Biochemist: The target is a YdhG-like domain-containing protein from Actinomycetota.

Target sequence: MGTIDDYLDRLGPEQRAPLQRVVDVARRIAPDAEEGTSYGMPALRLGGRPLIGITASAQHLSVFPFSPAVVEAVAPDLPGFSLSKGTIRFTAEQPVPDAVVERLVTLRRAELEG

Starting nanobody sequence: EVQLVESGGGVVQPGRSLRLSCAASGFNLGISAMHWVRQAPGKGLEWIGNIYLLGATEYNPSLKSLVTISRDDSTNTLYLQMNSLRAEDTAIYYCARQDAFYEDVPDVLLQLEYWGKGTLVTVSS

Backbone model:
């Protein structure tokens, strides 16, 4: 059981399910990524570099593509979401759409492989 | 509005300990990485360390044995414990918030988007 799986197991179902969905989509796009820790958070890593990270707090959920360029690229598809450089915040009530997760992981993987 | 207010500075004798506080408002500390940074008179900024969103800490290797960073989520307050203070620890101490995590920045200080005004610590006999 890896760092992401261990983290998700500690969450209640309302937080676990939407974060698990993000991770499941990411694993489909990058099946060779490995679980690890980056910047003190659970993360999928590719070739020793961070691909995406996830966290949960009382106020929201977050996915971290670790790239301002990736966040900027998907921002038009995320109206009404709280964004910062390298961070996309969401909730169980307003999840990141699967297609947007696919796109951000695809873009971040391209950065790591380029 | 995001605000960070440092306190606990002042004049302290060498060899003593001091705890600085950073009161945060406008956000919850547990959603950001928080840092302590200092600037001695006539010197550049020196990173002290950080506490990540989930509580893991990292420290400047040269200061690691002398400092501890912690936070209290119930009061939304960040702390810096400093031990065995020396004259060279005289500086303005800032807390700062990191809201973004990405690889392409060569200096962690460039990722710190919100800063407090600082609190002065003077170590003097």
């Amino acid at each position: 059981m890896g760092t992401i799986d261990d983290y998700l197991d500690r969450l209640g179902p309302e937080q676990r399910a939407p974060l698990q969905r993000v991770v499941d989509v990411a694993r489909r796009i990058a099946p060779d990524a490995e679980e690890g820790t980056s910047y003190g958070m659970p993360a999928l890593r590719l070739g020793g570099r961070p691909l995406i990270g996830i966290t949960a707090s009382a106020q929201h959920l977050s996915v971290f593509p670790f790239s301002p360029a990736v966040v900027e690229a998907v921002a038009p598809d995320l109206p009404g979401f709280s964004l910062s450089k390298g961070t996309i915040r969401f909730t169980a009530e307003q999840p990141v759409p699967d297609a947007v997760v696919e796109r951000l992981v695809t873009l971040r993987r391209a950065e790591l492989e380029g | 509005e995001v605000q960070l207010v440092e306190s606990g500075g002042g004049v302290v004798q060498p060899g003593r300990s001091l705890r600085l506080s950073c009161a945060a408002s406008g956000f919850n500390l547990g959603i950001s990485a928080m840092h302590w940074v200092r600037q001695a008179p006539g010197k550049g900024l020196e990173w002290i360390g950080n506490i990540y969103l989930l509580g893991a800490t990292e420290y400047n290797p040269s200061l690691k044995s002398l400092v501890t960073i912690s936070r209290d989520d119930s009061t939304n307050t960040l702390y810096l414990q400093m031990n065995s203070l020396r004259a060279e620890d005289t500086a303005i101490y800032y807390c700062a918030r990191q809201d973004a995590f990405y690889e392409d920045v060569p200096d962690v200080l460039l990722q710190l988007e919100y800063w407090g005004k600082g609190t002065l610590v003077t170590v003097s006999s």

Structural biologist: All structures and binding effects here are predicted by computation, not measured.

Biochemist: The first round swaps Ile31Asp in the binder's CDR1, numbering sequentially along the chain. What happens?

Structural biologist: It is expected to help greatly. Isoleucine only grazes the target's Ser57, Gln59 and His60, whereas aspartate hydrogen-bonds to His60. A small polar group probably suits this polar patch better than a hydrocarbon. This variant becomes the baseline, the running best on which further swaps are made.

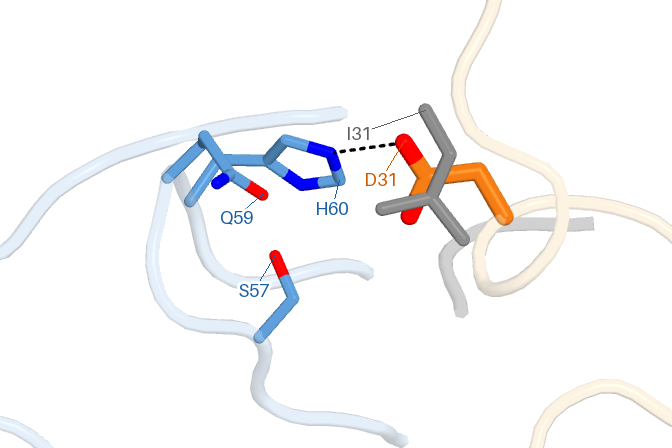
Ile31Asp beside target Ser57, Gln59 and His60, with the old side chain gray, the new one orange and target residues blue. In every panel, a dashed line is a polar contact in that particular model; the text counts only contacts that most of the models share.

Biochemist: What about Phe101Lys, in CDR3?

Structural biologist: The calculation strongly disfavors it. Phenylalanine rests against the target's Tyr39, Met41, Phe64 and Phe66, while the lysine variant has no reliable binding arrangement. Burying a charge in that hydrophobic patch is probably costly.

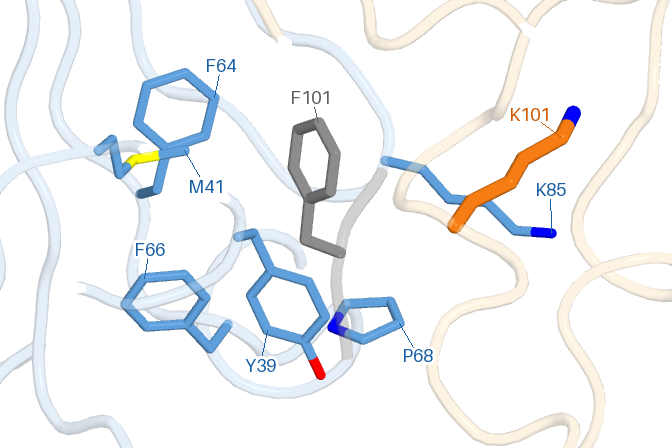
Phe101Lys laid onto the baseline pose, near target Tyr39, Met41, Phe64 and Phe66.

Biochemist: And Phe101Leu at the same position?

Structural biologist: That is also expected to hurt badly. Leucine only skims the patch that the ring covers, and the binder's Tyr52 loses contact with target Gly40. Hydrophobic character alone seems insufficient if the side chain cannot settle against the surface.

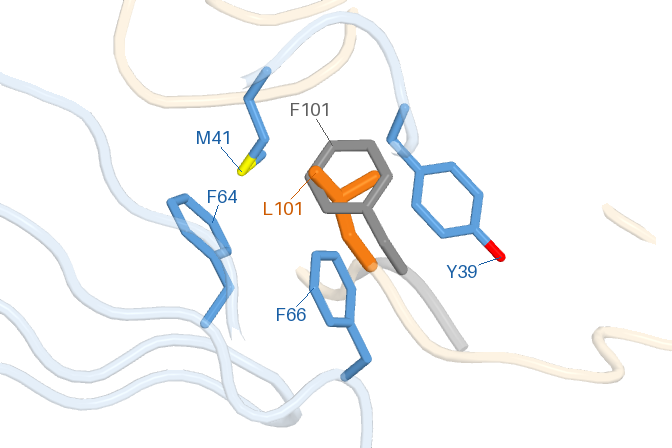
Phe101Leu with target Tyr39, Met41, Phe64 and Phe66.

Biochemist: How does Asp31Phe fare together with Leu53Pro in CDR2?

Structural biologist: The pair is heavily disfavored. In the baseline, Asp31 bonds to target His60 and Leu53 leans on target Phe64; with both replaced, no convincing complex emerges. Phenylalanine cannot make that hydrogen bond and proline may distort the loop, but their effects cannot be separated here.

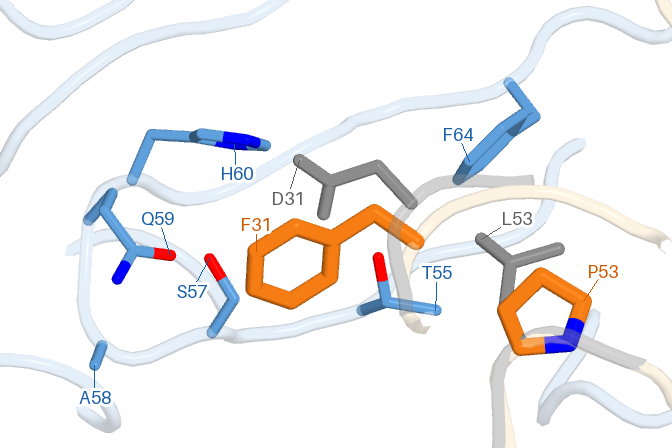
Asp31Phe and Leu53Pro laid onto the baseline pose, near target Thr55, Gln59, His60 and Phe64.

Biochemist: What does Tyr52Leu do in CDR2?

Structural biologist: It is expected to hurt considerably. The tyrosine lies against the target's Tyr39 and Gly40, and with leucine the binder's placement becomes uncertain. A broad, flat ring may fit that loop better than a branched chain.

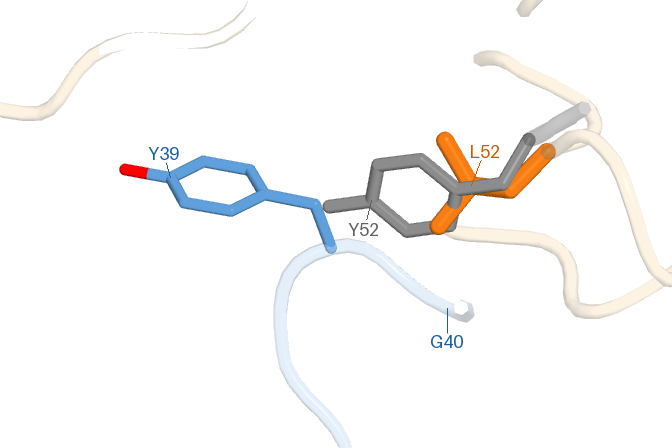
Tyr52Leu beside target Tyr39 and Gly40.

Biochemist: And Asn28Thr, in CDR1?

Structural biologist: The calculation is essentially indifferent. Either residue merely brushes target Gln59, so little seems to depend on this exchange of small polar groups. The baseline keeps Asn28.

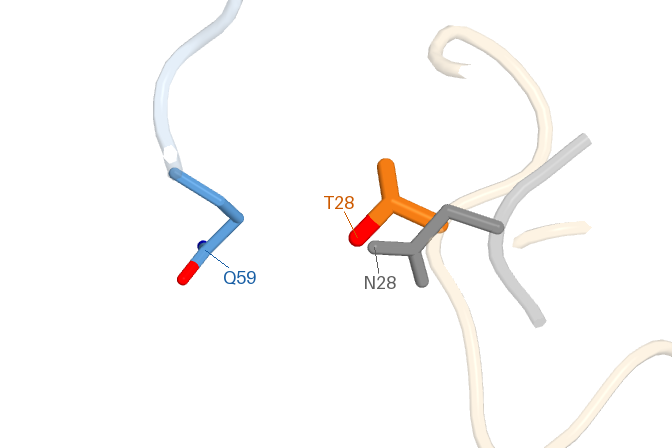
Asn28Thr beside target Gln59.

Biochemist: The next round combines Ala100Gly and Phe101Leu in CDR3. How does it come out?

Structural biologist: This pair is favored and becomes the baseline. Ala100 presses on target Lys85, while glycine makes only light contact there. Leu101 now sits against the target's Tyr39, Phe64 and Phe66, and its backbone hydrogen-bonds to Thr87 and to the backbone of Lys85.

Since leucine alone is disfavored, glycine makes the difference in this pairing. Its small size or flexibility probably lets the loop settle closer, although that does not show it would help by itself.

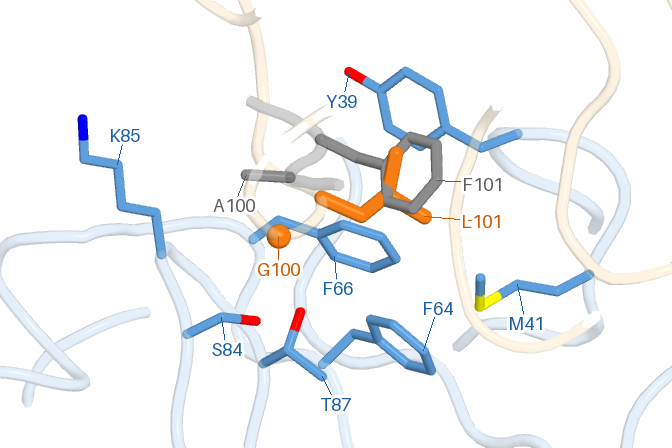
Ala100Gly and Phe101Leu with target Tyr39, Phe64, Phe66, Lys85 and Thr87.

Biochemist: From there, what about Asp31Phe with Leu101Phe?

Structural biologist: Together they are expected to hurt a great deal. Phe31 touches target Gln59 and His60 but gives up the hydrogen bond. Phe101 reaches target Met41 again, yet loses the backbone bonds to Lys85 and Thr87, and the binder's Glu103 loses its backbone bond to target Phe66. These losses may outweigh the new contacts, but neither swap can be blamed alone.

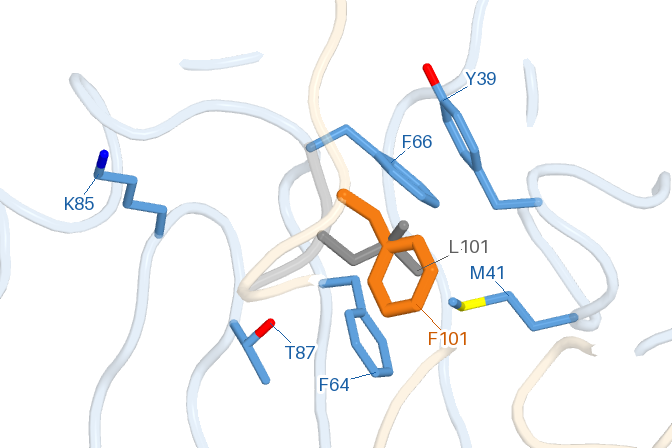
Leu101Phe with target Tyr39, Met41, Phe64, Phe66, Lys85 and Thr87.

Biochemist: How about Val108Pro, further along CDR3?

Structural biologist: The calculation favors it, so it joins the baseline. Neither residue touches the target consistently, and the binder's Asn28 loses a hydrogen bond to target Gln59, so the contacts do not explain the gain. Proline might restrain the loop in a useful shape.

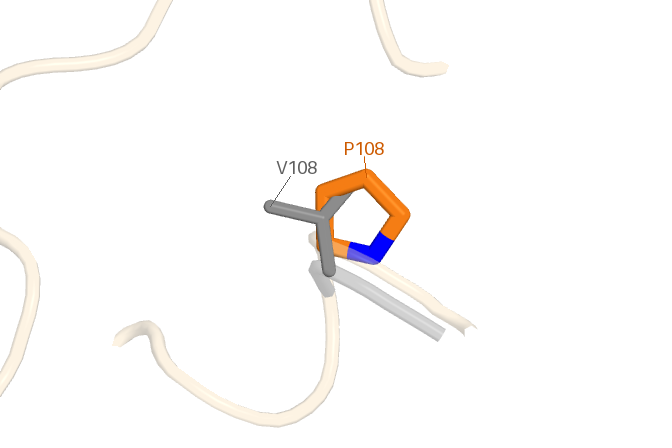
Val108Pro, with no target residue close enough to be drawn.

Biochemist: Back in CDR2, what comes of Tyr52Ala?

Structural biologist: It is strongly disfavored. Alanine removes the ring that meets target Tyr39, and the model finds no dependable fit. Taken with the leucine result, this suggests that the position needs a large aromatic surface.

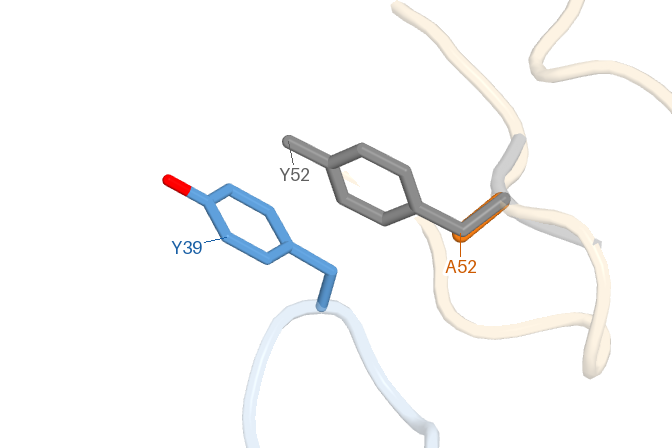
Tyr52Ala laid onto the baseline pose, beside target Tyr39.

Biochemist: And Tyr102Asn in CDR3?

Structural biologist: That swap is expected to hurt severely. Tyrosine spans the target's Phe66, Pro68 and Lys85, whereas asparagine keeps only Pro68, probably being too short and polar to cover the rest. The salt bridge from binder Asp104 to target Arg49 also disappears.

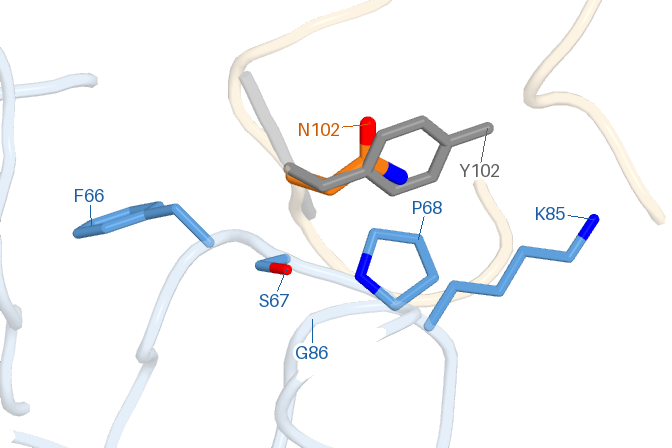
Tyr102Asn with target Phe66, Pro68 and Lys85.

Biochemist: What happens with Asp99Leu and Gly100Leu, in the same loop?

Structural biologist: The calculation disfavors them by a wide margin. Asp99 forms a salt bridge with target Lys85, and Gly100 lies lightly against Ser84, Lys85 and Thr87 of the target. With two leucines, the binder cannot be placed with confidence. Lost charge pairing, crowding or both could be responsible.

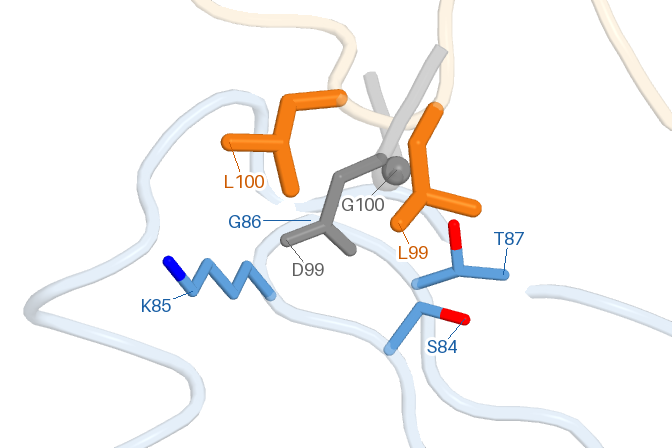
Asp99Leu and Gly100Leu with target Ser84, Lys85, Gly86 and Thr87.

Biochemist: How does Leu101His compare with the baseline?

Structural biologist: Histidine is expected to hurt substantially. It preserves the backbone bond to target Lys85 and the contact with Phe64, but lets go of Tyr39 and Phe66. As with lysine, a polar side chain seems poorly matched to this patch.

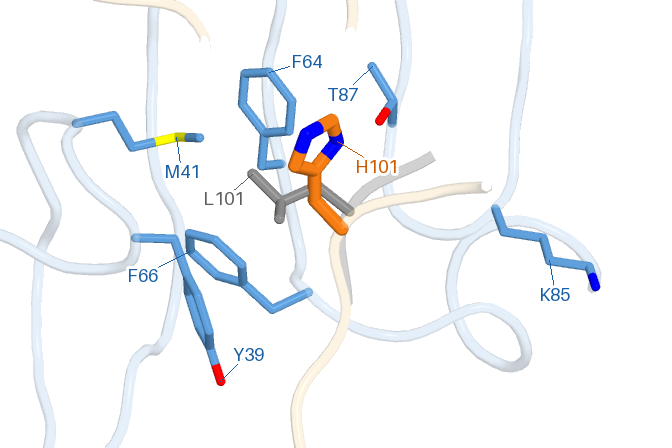
Leu101His with target Tyr39, Phe64, Phe66 and Lys85.

Biochemist: What about Leu54Trp, in CDR2?

Structural biologist: It is sharply disfavored. Leucine nestles against the target's Tyr7, Met41 and Thr55, and the tryptophan variant yields no trustworthy complex. Both residues are hydrophobic, so the larger ring may simply lack room.

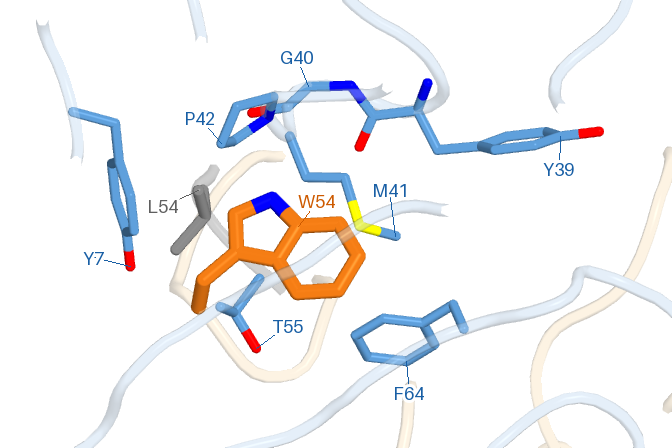
Leu54Trp with target Tyr7, Met41, Thr55 and their neighbors.

Biochemist: And Asp31Tyr in CDR1?

Structural biologist: The calculation disfavors it, though less severely. In this baseline aspartate rests against target His60; tyrosine adds Ser57 and Gln59, but binder Asp104 loses its salt bridge to target Arg49. The local contacts do not readily explain the decline, although it fits a preference for a small acidic residue here.

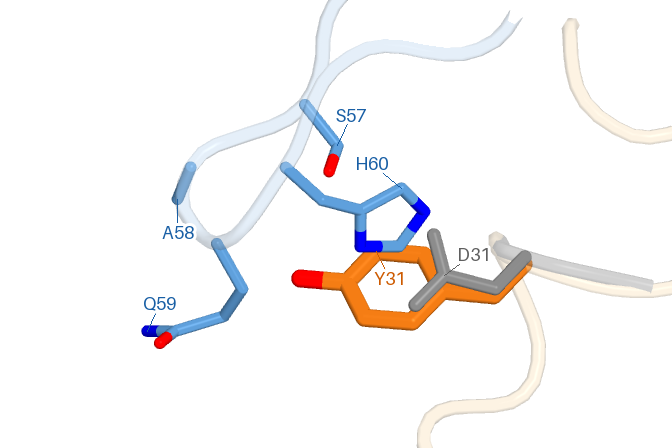
Asp31Tyr with target Ser57, Ala58, Gln59 and His60.

Biochemist: What does Tyr102Phe do in CDR3?

Structural biologist: It is expected to hurt. Phenylalanine meets the same target residues as tyrosine, Phe66, Pro68 and Lys85, so the contacts leave the difference unexplained. The hydroxyl may matter for solvation or ring positioning.

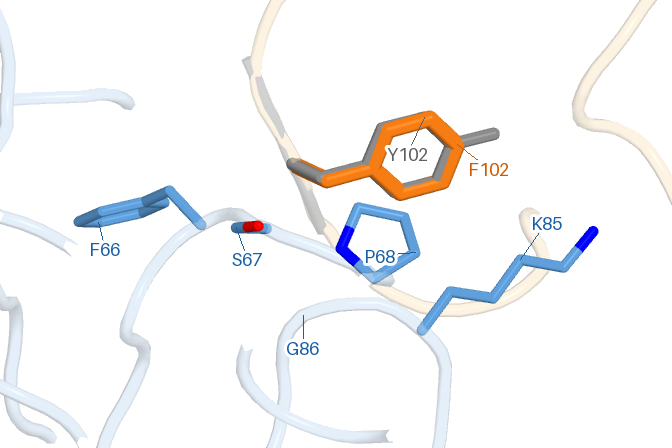
Tyr102Phe with target Phe66, Pro68 and Lys85.

Biochemist: Which design ranks best overall?

Structural biologist: The one carrying Ile31Asp, Ala100Gly, Phe101Leu and Val108Pro. The calculation favors it strongly over the start, and its interface is predicted with confidence.

Final sequence: EVQLVESGGGVVQPGRSLRLSCAASGFNLGDSAMHWVRQAPGKGLEWIGNIYLLGATEYNPSLKSLVTISRDDSTNTLYLQMNSLRAEDTAIYYCARQDGLYEDVPDPLLQLEYWGKGTLVTVSS

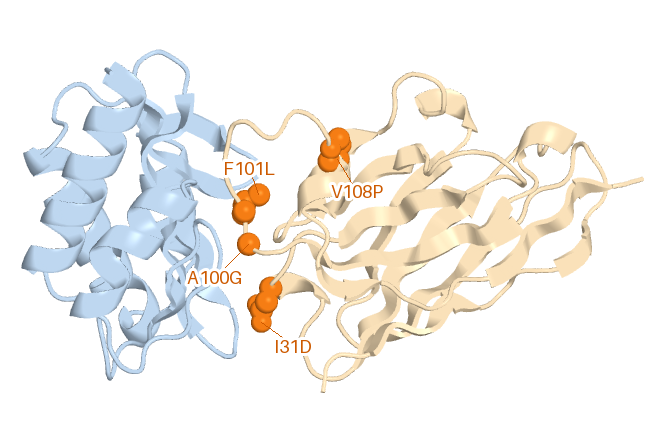
The final complex, with the target pale blue, the binder pale orange and side chains that differ from the start as orange spheres.

Biochemist: So what does this target want from a binder?

Structural biologist: The predictions favor a closely fitted hydrophobic center. Binder Leu101 covers the target's Tyr39, Phe64 and Phe66 and bonds to the Lys85 backbone, with glycine preferred to alanine beside it at position 100. Around it, they favor tyrosine at binder position 52 against target Tyr39, and at 102 against target Phe66, Pro68 and Lys85. The binder's Leu53 meets target Phe64, while its Leu54 fits against target Tyr7, Met41 and Thr55.

Acidic binder residues complete the modelled interface: Asp31 faces target His60, Asp99 pairs with Lys85, Glu103 with Arg49 and Arg108, and Asp104 with Arg49. Of these, only position 31 is varied alone. Away from the contacts, proline is preferred to valine at binder position 108.

The predictions argue against polar or charged residues at binder position 101, removing the rings at 52 or 102, dropping the hydroxyl at 102, tryptophan at 54, and bulky residues at 31. Proline at 53 and leucines at 99 and 100 also look risky, though they appear only in combined swaps.